# Antibody Fv designs against ribosomal protein bS18

A surface that mixes opposite charges is awkward to bind, because a side chain that complements one residue may repel its neighbour. The site studied here, on small ribosomal subunit protein bS18 from a Candidatus Levybacteria bacterium, crowds glutamates, lysines and arginines together near a tryptophan. All structures and binding effects described below are computed predictions, and none has been measured.

Target sequence: MKKKQFKRPARKISVPKECYFCKEEKEPWYSDVASLQKFVTDRGKIVGRLRNGLCARHQRRLTFAIKHARIIALMPYTQRD

Starting Fv: VH: QVQLQQSDAELVKPGASVKISCKASGYNFMQEYMHWAKQKPEQGLEWIGYIQPYDLEPKYNEKFKGKATLTADKSSSTAYMQLNSLTSEDSAVYFCKRGTTYHWGQGTTLTVSS VL: DIQMTQSPASLSVSVGETVTITCRASENSDGKVAWYQQKQGKSPQLLVYAASTKADGVPSRFSGSGSGTQYSLKINSLQSEDFGSYYCQHRNGSSRTFGGGTRLEIK

Predicted complex (target, then binder):
């Protein structure tokens, strides 16, 4: 069965006011897949900071954590439909 | 179970320094902030600051800059708070607290007396 | 920093009564208010966060409310184990300010 494609709602240029990881007072972590999944698209691509509102430091750490999770098979690489 | 085990009560003389420890277990110490708070009888709770154990970067309440120094040791999952140039105003119970959760250490009583 | 003015400072009430404790923020707290209970000799315990969300295991008689600069903690049908001190706290980024506390005593 083919994977159902997620349809994005129409989007205004609006970003969260506070960085998620600053607000939650935690670091992006490779084993915390639930938190990391908030910042990947339905195709598994990492969302950039202009759209997710993360601070620069946490964006870099998110990227590192997601790539780590992919290496140890906790998260998929980019997917195709 | 999450536990924050603080070091024992301290009795010290004015002008000395003290280092209070908070050993964390039951969660990923490196992932979450560690906060510290001060409580004097009759004056309530004051937030001192936090440290991020991942990169060892502290942040302080302005009132406590220069008074408190926050550090952590990731290998022992232990956070530390050093208090310098102690006076009787530093006599209080000090707590560590995990991130945004409700896990608090049991408190460490500091008594500064001549 | 945002200041939290908590009232009353102390309150003498009987078991079964309903109690309301208030905190006024010096500027809009944007609902970033927590409430703690502290029994004598113990560490504070979280009751409510985000103004109105009860923490796990907190009895239904506790409720938080408020927005903007005005926040309250309500205790319906007070129980004997509810006596102690209560604190509000503003939590926003690096701004962490406690109210002065309310000591709740048995009448």
């Amino acid at each position: 069965m083919k994977k159902k494609q997620f349809k994005r709602p129409a989007r205004k240029i609006s970003v969260p006011k506070e960085c998620y990881f600053c607000k939650e007072e935690k670091e992006p972590w490779y084993s915390d897949v639930a938190s990391l999944q908030k910042f990947v698209t339905d195709r598994g691509k990492i969302v950039g900071r202009l759209r997710n509102g993360l601070c620069a430091r946490h964006q870099r750490r998110l990227t590192f954590a997601i790539k780590h999770a992919r290496i140890i098979a906790l998260m998929p690489y980019t997917q195709r439909d | 179970q999450v536990q924050l085990q603080q070091s024992d009560a301290e009795l010290v003389k004015p002008g000395a320094s003290v280092k209070i420890s908070c050993k964390a277990s039951g969660y990923n110490f490196m992932q979450e902030y560690m906060h510290w708070a001060k409580q004097k009888p009759e004056q309530g709770l004051e937030w001192i600051g936090y440290i991020q154990p991942y990169d060892l970067e502290p942040k302080y309440n302005e009132k406590f800059k220069g008074k408190a120094t926050l550090t952590a040791d990731k290998s022992s999952s232990t956070a530390y708070m050093q208090l310098n140039s102690l006076t009787s105003e530093d006599s209080a119970v000090y707590f560590c607290k995990r991130g945004t959760t409700y896990h608090w250490g049991q408190g460490t009583t500091l008594t500064v007396s001549s | 920093d945002i200041q939290m003015t908590q009232s009353p400072a102390s309150l003498s009430v009987s078991v079964g009564e309903t109690v309301t404790i208030t905190c006024r923020a010096s500027e809009n707290s944007d609902g970033k208010v927590a409430w703690y209970q502290q029994k004598q000799g113990k560490s504070p315990q979280l009751l409510v966060y985000a103004a109105s969300t009860k923490a796990d295991g907190v009895p239904s008689r506790f409720s938080g409310s408020g927005s903007g600069t005005q926040y309250s903690l309500k205790i319906n049908s007070l129980q004997s184990e509810d006596f102690g001190s209560y604190y509000c706290q503003h939590r926003n980024g690096s701004s962490r300010t406690f109210g002065g506390g309310t000591r709740l005593e048995i009448k």

Residues are numbered sequentially along each chain. Antibody residues are labelled heavy or light, and each design is built from, and compared with, the best design so far.

## The acidic loop and its basic flank

The first design combines heavy Q31T, heavy G99A and light R91V. Heavy Gln31 lies against target Lys26, Glu27 and Trp29 and hydrogen-bonds to Asp32 and the Glu27 backbone. Heavy Gly99 grazes target Glu25, with which light Arg91 forms a salt bridge. When these substitutions are introduced, predicted binding declines. Heavy Ala99 rests against Glu25, but light Val91 makes no lasting contact, and heavy Thr31 keeps only Trp29 and the main-chain bond to Glu27. The lost polar contacts may explain the decline.

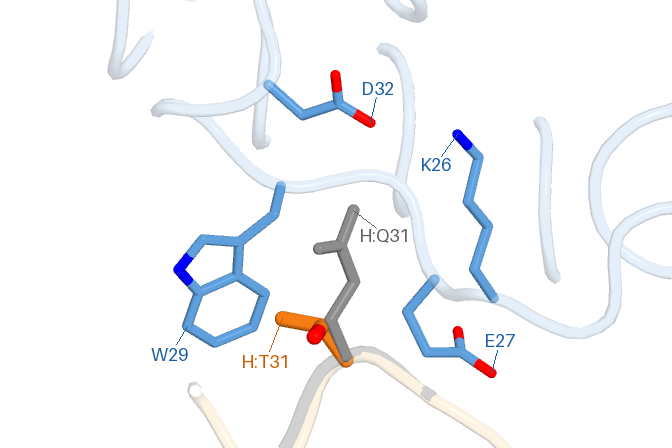
Heavy Q31T near target Lys26, Glu27, Trp29 and Asp32, with the old side chain gray, the new one orange and target residues blue. Here and below, any dashes link polar atoms that lie close in one sampled model; only those that persist from model to model count as bonds in the text.

Heavy D55E, heavy T100G and light K54L come next. Heavy Asp55 pairs with target Arg57 and Arg61, heavy Thr100 lies against Glu24 and Glu25, and light Lys54 has no stable contact. The combination probably makes no difference to predicted binding. Heavy Glu55 pairs only with Arg61, and heavy Gln52 loses its hydrogen bond to Arg57. A new main-chain bond from heavy Gly100 to target Glu24 may compensate.

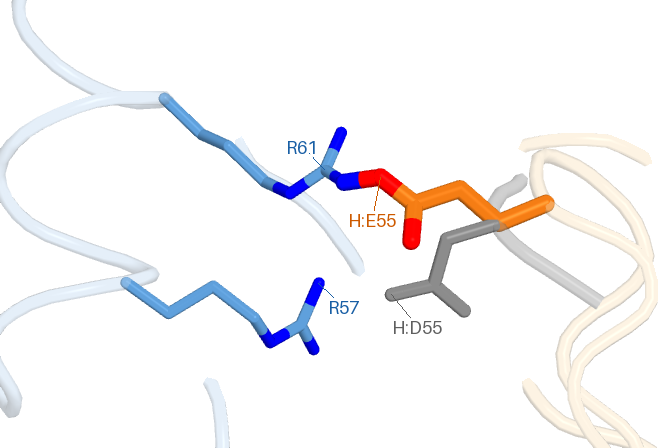
Heavy D55E with target Arg57 and Arg61.

Heavy Q31Y, H35R and Y54K replace the same glutamine, a histidine hydrogen-bonded to target Glu25, and a tyrosine lying against target Glu27, Trp29 and Arg61. The expected effect on affinity is strongly detrimental. No reliable binding geometry emerges, so crowding by the larger residues and repulsion between heavy Lys54 and target Arg61 remain conjectures.

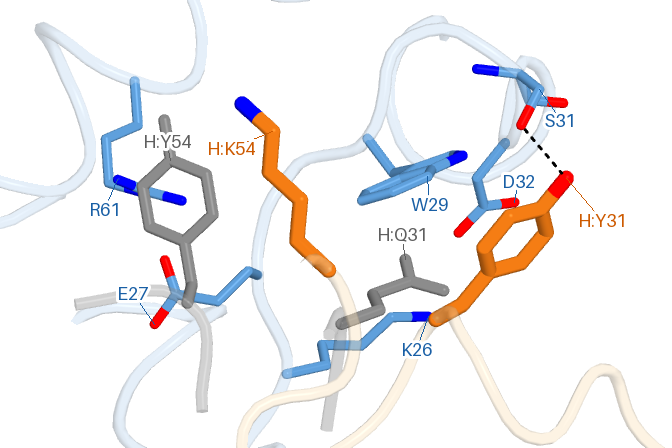
Heavy Q31Y and Y54K near target Glu27, Trp29, Asp32 and Arg61.

Heavy Y33F and Y54F each remove a hydroxyl, while light R96S removes a salt bridge to target Glu25. Heavy Tyr33 rests on that glutamate and bonds to it through the main chain, and heavy Tyr54 spans Glu27, Trp29 and Arg61. Predicted affinity worsens. Both phenylalanines keep their predecessors' contacts, whereas light Ser96 has no steady partner, making the lost charge pair the likeliest cause.

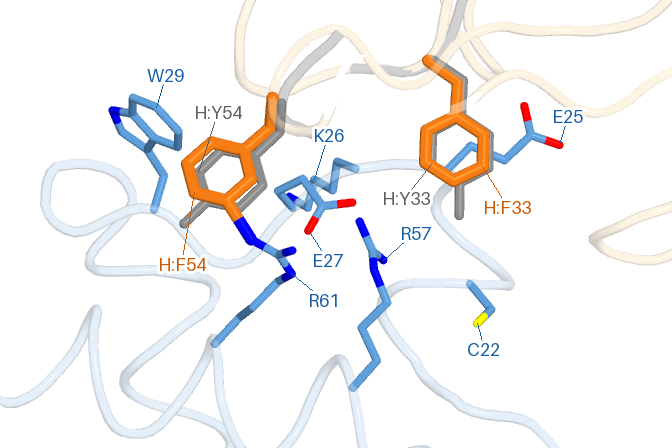
Heavy Y33F and Y54F near target Glu25, Glu27, Trp29 and Arg61.

## Target Glu27 and the surrounding surface

Heavy Q52D alone alters a glutamine that hydrogen-bonds to both target Glu27 and Arg57. Against the best design so far, its computed binding is judged worse. Heavy Asp52 forms salt bridges with Arg57 and Arg61 but also sits close to Glu27. Repulsion between the two carboxylates probably outweighs the new pairs.

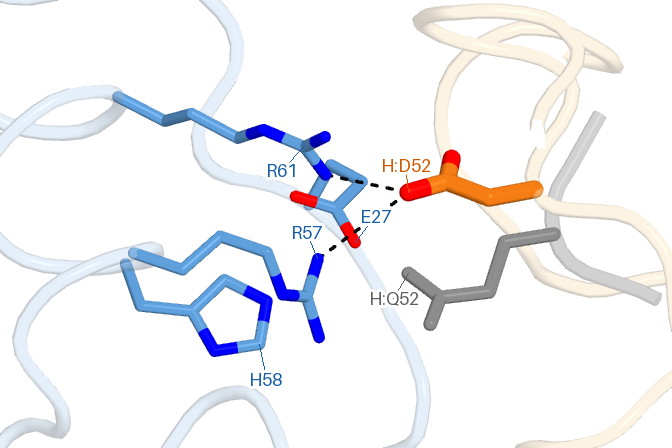
Heavy Q52D among target Glu27, Arg57, His58 and Arg61.

Heavy Q31S, Y33I and Y54L shorten the glutamine that reaches target Asp32 and remove the rings resting on Glu25 and Trp29. Carrying these substitutions, the modelled complex appears far less stable. Its arrangement is too uncertain to assign contacts or to single out one change.

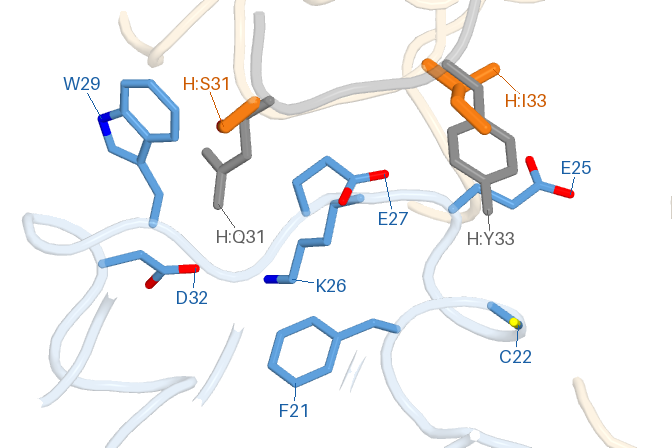
Heavy Q31S and Y33I near target Glu25, Glu27, Trp29 and Asp32.

Light G93D places an acid where glycine only brushes target Glu18. When it is introduced, predicted binding holds steady. Light Asp93 makes no persistent contact, suggesting a position too peripheral for this charge to matter.

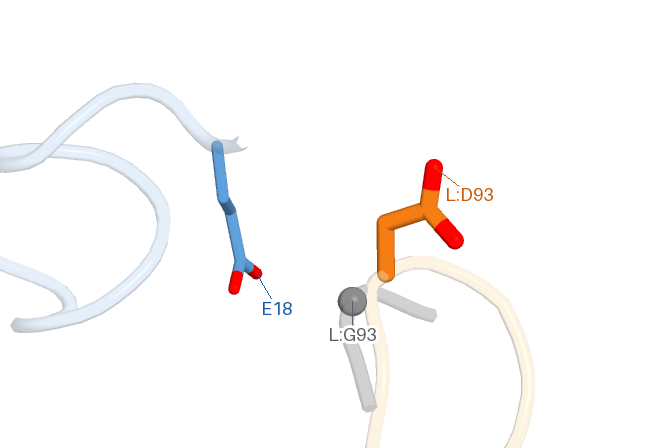
Light G93D with target Glu18.

Heavy Y54F is now tested alone, at the ring touching target Glu27, Trp29 and Arg61. It probably leaves modelled binding unchanged. Heavy Phe54 retains Trp29 and Arg61, though not Glu27. The hydroxyl seems dispensable, which strengthens the suspicion that light R96S caused the earlier decline.

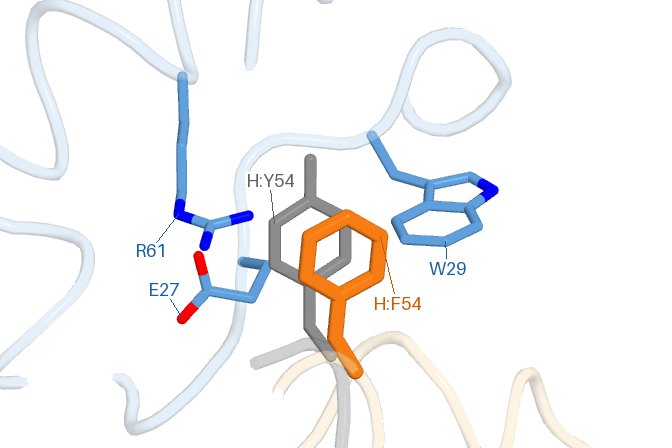
Heavy Y54F with target Glu27, Trp29 and Arg61.

Heavy Q31Y returns with heavy D55L and light G93R. The original residues respectively bond to target Glu27 and Asp32, pair with Arg57 and Arg61, and skim Glu18. The expected effect on affinity is detrimental. The antibody cannot be placed with confidence, so contacts offer no explanation, although both designs containing heavy Tyr31 share this uncertainty.

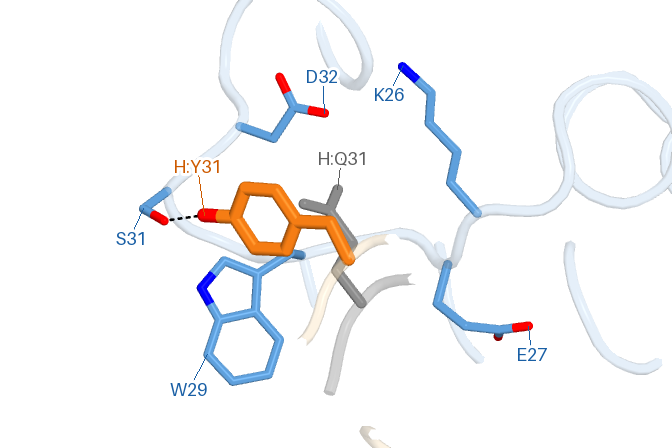
Heavy Q31Y near target Lys26, Glu27, Trp29 and Asp32.

## Around target Glu25 and Trp29

Heavy T100N exchanges the threonine lying against target Glu24 and Glu25. Predicted affinity is maintained. Heavy Asn100 keeps both contacts, hydrogen-bonds to the Lys23 backbone and bonds to Glu25 through its own backbone. Heavy Gln52 meanwhile loses its bond to target Arg57, so gains and losses may cancel.

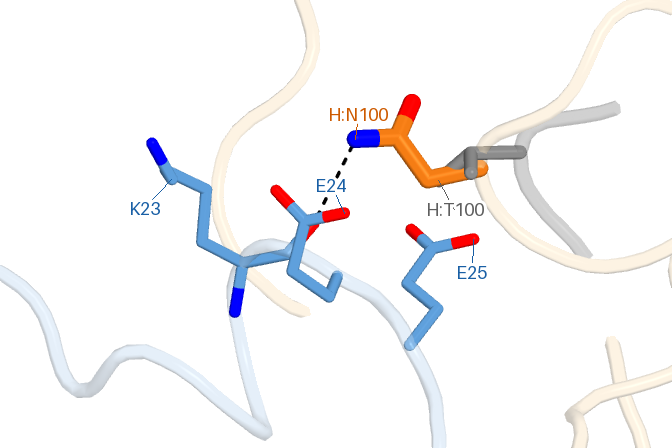
Heavy T100N with target Lys23, Glu24 and Glu25.

Heavy Y33W enlarges the ring that rests on target Glu25 and shares a main-chain bond with it. The variant's computed binding is judged better, and it becomes the best design so far. Heavy Trp33 preserves those interactions, extends to target Cys22 and Lys26, and hydrogen-bonds to Glu27. The indole probably suits this spot because it offers both a broader face and an NH donor for a carboxylate.

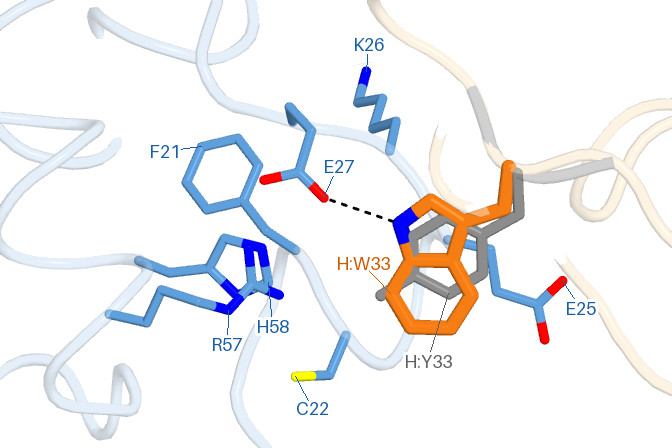
Heavy Y33W near target Cys22, Glu25, Lys26 and Glu27.

On this background, heavy M30I, heavy G99E and light G93Y replace a methionine against target Trp29 and glycines at the fringes of Glu25 and Glu18. With these changes, the modelled complex appears much less stable. No dependable structure results. An added acid beside target Glu25 is a plausible liability, but its effect is not isolated.

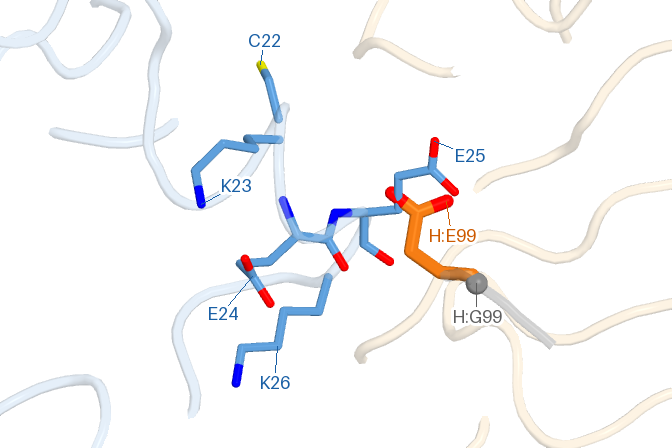
Heavy G99E near target Glu24, Glu25 and Lys26, with the variant laid onto the earlier design's pose.

The next design carries heavy N28V, heavy Q31H and light R96Y. Heavy Asn28 grazes target Trp29, heavy Gln31 bonds to Glu27 and Asp32, and light Arg96 pairs with Glu25. When all three are replaced, predicted binding declines. Heavy Val28 loses contact, and heavy His31 keeps the main-chain bond to Glu27 and gains a bond to Trp29 but gives up Lys26 and Asp32. Light Tyr96 hydrogen-bonds to Glu25, perhaps a poor substitute for a positive charge.

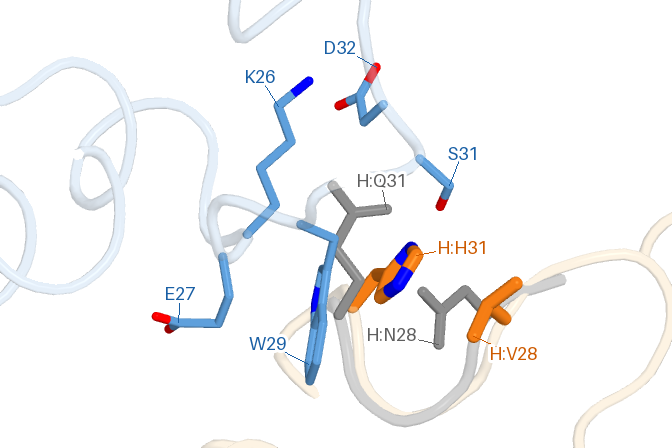
Heavy Q31H and N28V near target Glu27, Trp29 and Asp32.

## The Trp29 edge and the arginine pair

Heavy N28Y, heavy D55W and light R91Q alter the asparagine beside target Trp29, the aspartate paired with Arg57 and Arg61, and an arginine paired with Glu25. Together they probably make no difference to predicted binding. Heavy Tyr28 just reaches target Ser31, light Gln91 has no steady contact, and heavy Gln52 loses its bond to Arg57. Heavy Trp55 lies against Glu27 and Arg61, and this packing may offset the missing salt bridges.

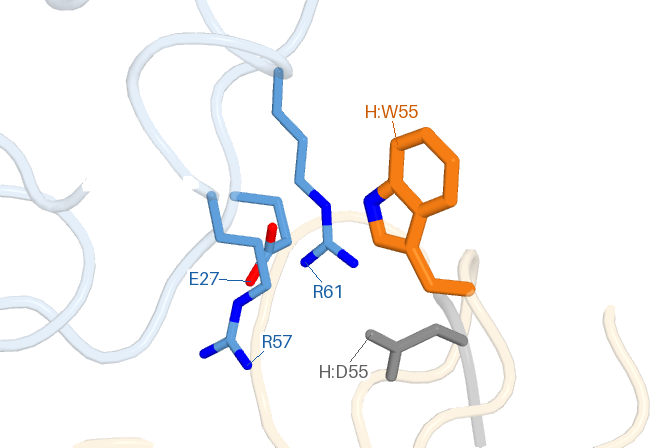
Heavy D55W with target Glu27, Arg57 and Arg61.

Heavy N28S alone shortens the residue at the margin of target Trp29. The expected effect on affinity is detrimental. Heavy Ser28 touches Trp29 just as lightly, but heavy Gln31 loses its Lys26 contact and a hydrogen bond to the Glu27 backbone. The effect may therefore be indirect, through the shape of the antibody loop.

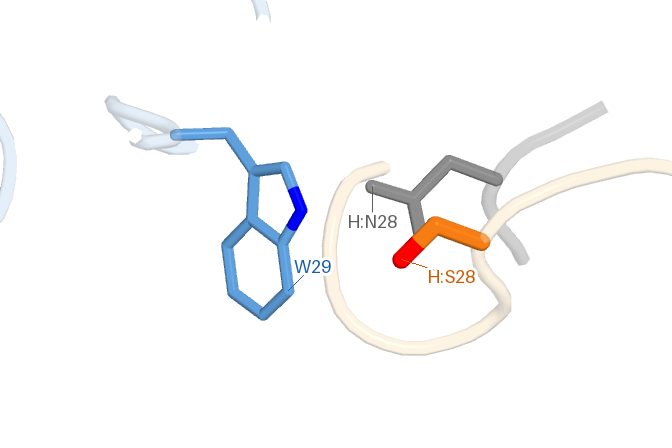
Heavy N28S with target Trp29.

Heavy N28S is then combined with heavy D55A and light R96L, which remove salt bridges to the target arginines and Glu25, respectively. Predicted affinity worsens sharply. Heavy Ala55 scarcely reaches Arg57, light Leu96 makes no stable contact, and heavy Gln31 again loses Lys26. Light Arg91 shifts from Glu25 to Glu18, leaving Glu25 without either salt bridge. New contacts from heavy His35 to Glu25 and heavy Glu57 to Arg57 apparently cannot compensate.

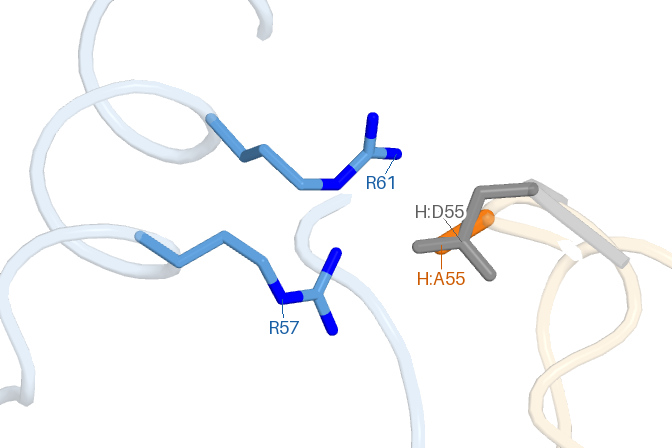
Heavy D55A with target Arg57 and Arg61.

Another design combines heavy E32H, heavy Y54Q and light R91K. Heavy Glu32 skims target Glu25 and Lys26, heavy Tyr54 lies against Trp29 and Arg61, and light Arg91 pairs with Glu25. Its computed binding is judged better, and all three substitutions are carried forward. Heavy His32 rests on Lys26, which heavy Gln31 releases, heavy Gln54 meets Glu27 and Trp29, and light Lys91 keeps the salt bridge. Removing an acid near Glu25 may help, though no substitution can be credited individually.

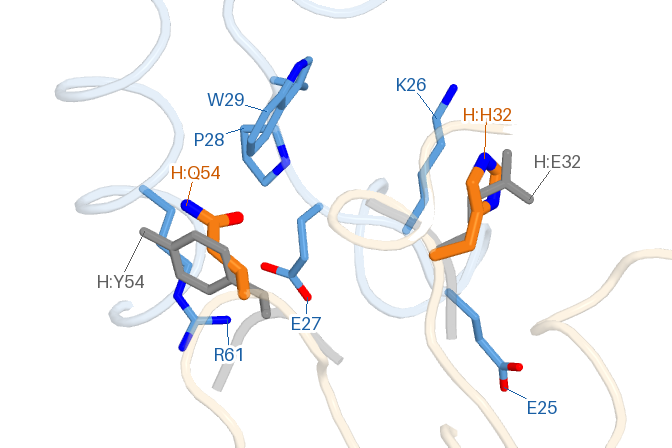
Heavy Y54Q and E32H near target Glu25, Lys26, Glu27 and Trp29.

Heavy Q52N, D55W and P58T follow. At this stage heavy Gln52 hydrogen-bonds to target Arg57 and Arg61, heavy Asp55 pairs with Arg61, and heavy Pro58 has no regular contact. Carrying these substitutions, the modelled complex appears more stable, and they are retained. Heavy Asn52 hydrogen-bonds to Glu27, heavy Trp55 lies against Glu27 and Arg61, and heavy Thr58 stays clear of the target. Heavy Glu57 now touches Arg57 and pairs with Arg61, while heavy Gln31 settles against Asp32. The gain may come from adding aromatic packing while a neighbouring acid takes over the charge pairing.

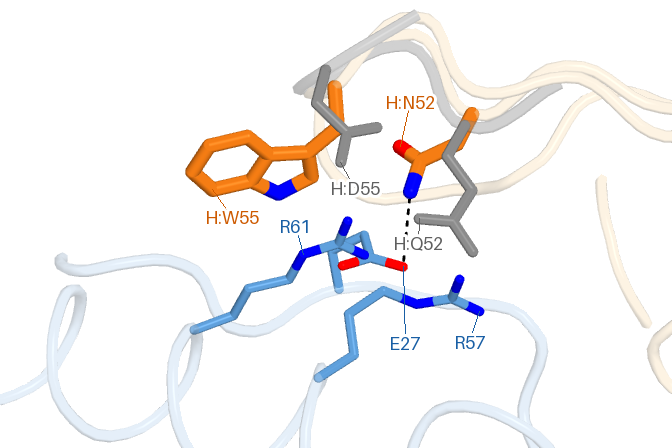
Heavy Q52N and D55W with target Glu27, Arg57 and Arg61.

## What the site favors

The best design overall carries heavy E32H, Y33W, Q52N, Y54Q, D55W and P58T with light R91K. It is predicted to bind far better than the starting Fv, through a confidently modelled interface.

Final Fv: VH: QVQLQQSDAELVKPGASVKISCKASGYNFMQHWMHWAKQKPEQGLEWIGYINPQWLETKYNEKFKGKATLTADKSSSTAYMQLNSLTSEDSAVYFCKRGTTYHWGQGTTLTVSS VL: DIQMTQSPASLSVSVGETVTITCRASENSDGKVAWYQQKQGKSPQLLVYAASTKADGVPSRFSGSGSGTQYSLKINSLQSEDFGSYYCQHKNGSSRTFGGGTRLEIK

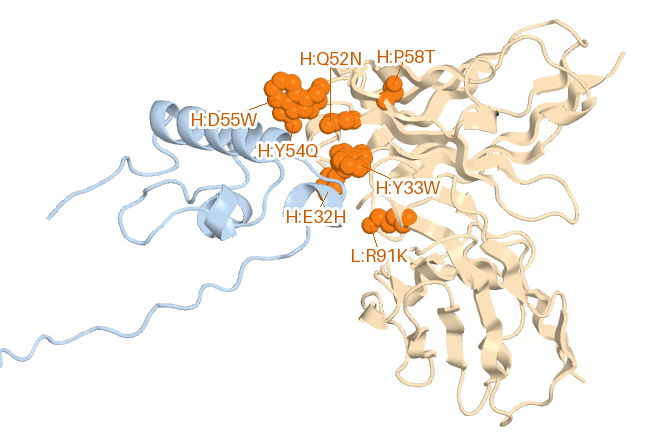
The whole final complex, with the target pale blue, the antibody pale orange and side chains that differ from the start as orange spheres.

The predictions favor surrounding target Glu25 with positive charges and hydrogen-bond donors: light Arg96, a basic residue at light 91, and heavy His35, with heavy Thr100 alongside. They favor tryptophan at heavy 33, the only substitution to improve predicted binding on its own, where it covers target Cys22 and Glu25 and bonds to Glu27.

Along the same target loop, the models prefer glutamine at heavy 31 for bonding to Asp32 and the Glu27 backbone, with heavy His32 against Lys26 and heavy Met30 and Gln54 against Trp29. Where target Glu27 meets Arg57 and Arg61, they favor a neutral amide at heavy 52, tryptophan at heavy 55 and an acid at heavy 57.

The predictions argue against an acid at heavy 52 and serine at heavy 28, each unfavorable alone. Every design replacing heavy Gln31 or light Arg96 also fares worse, as does the one with an acid at heavy 99, though always alongside other changes. Overall, the predictions favor pairing the target's charges without placing a carboxylate close to Glu25 or Glu27.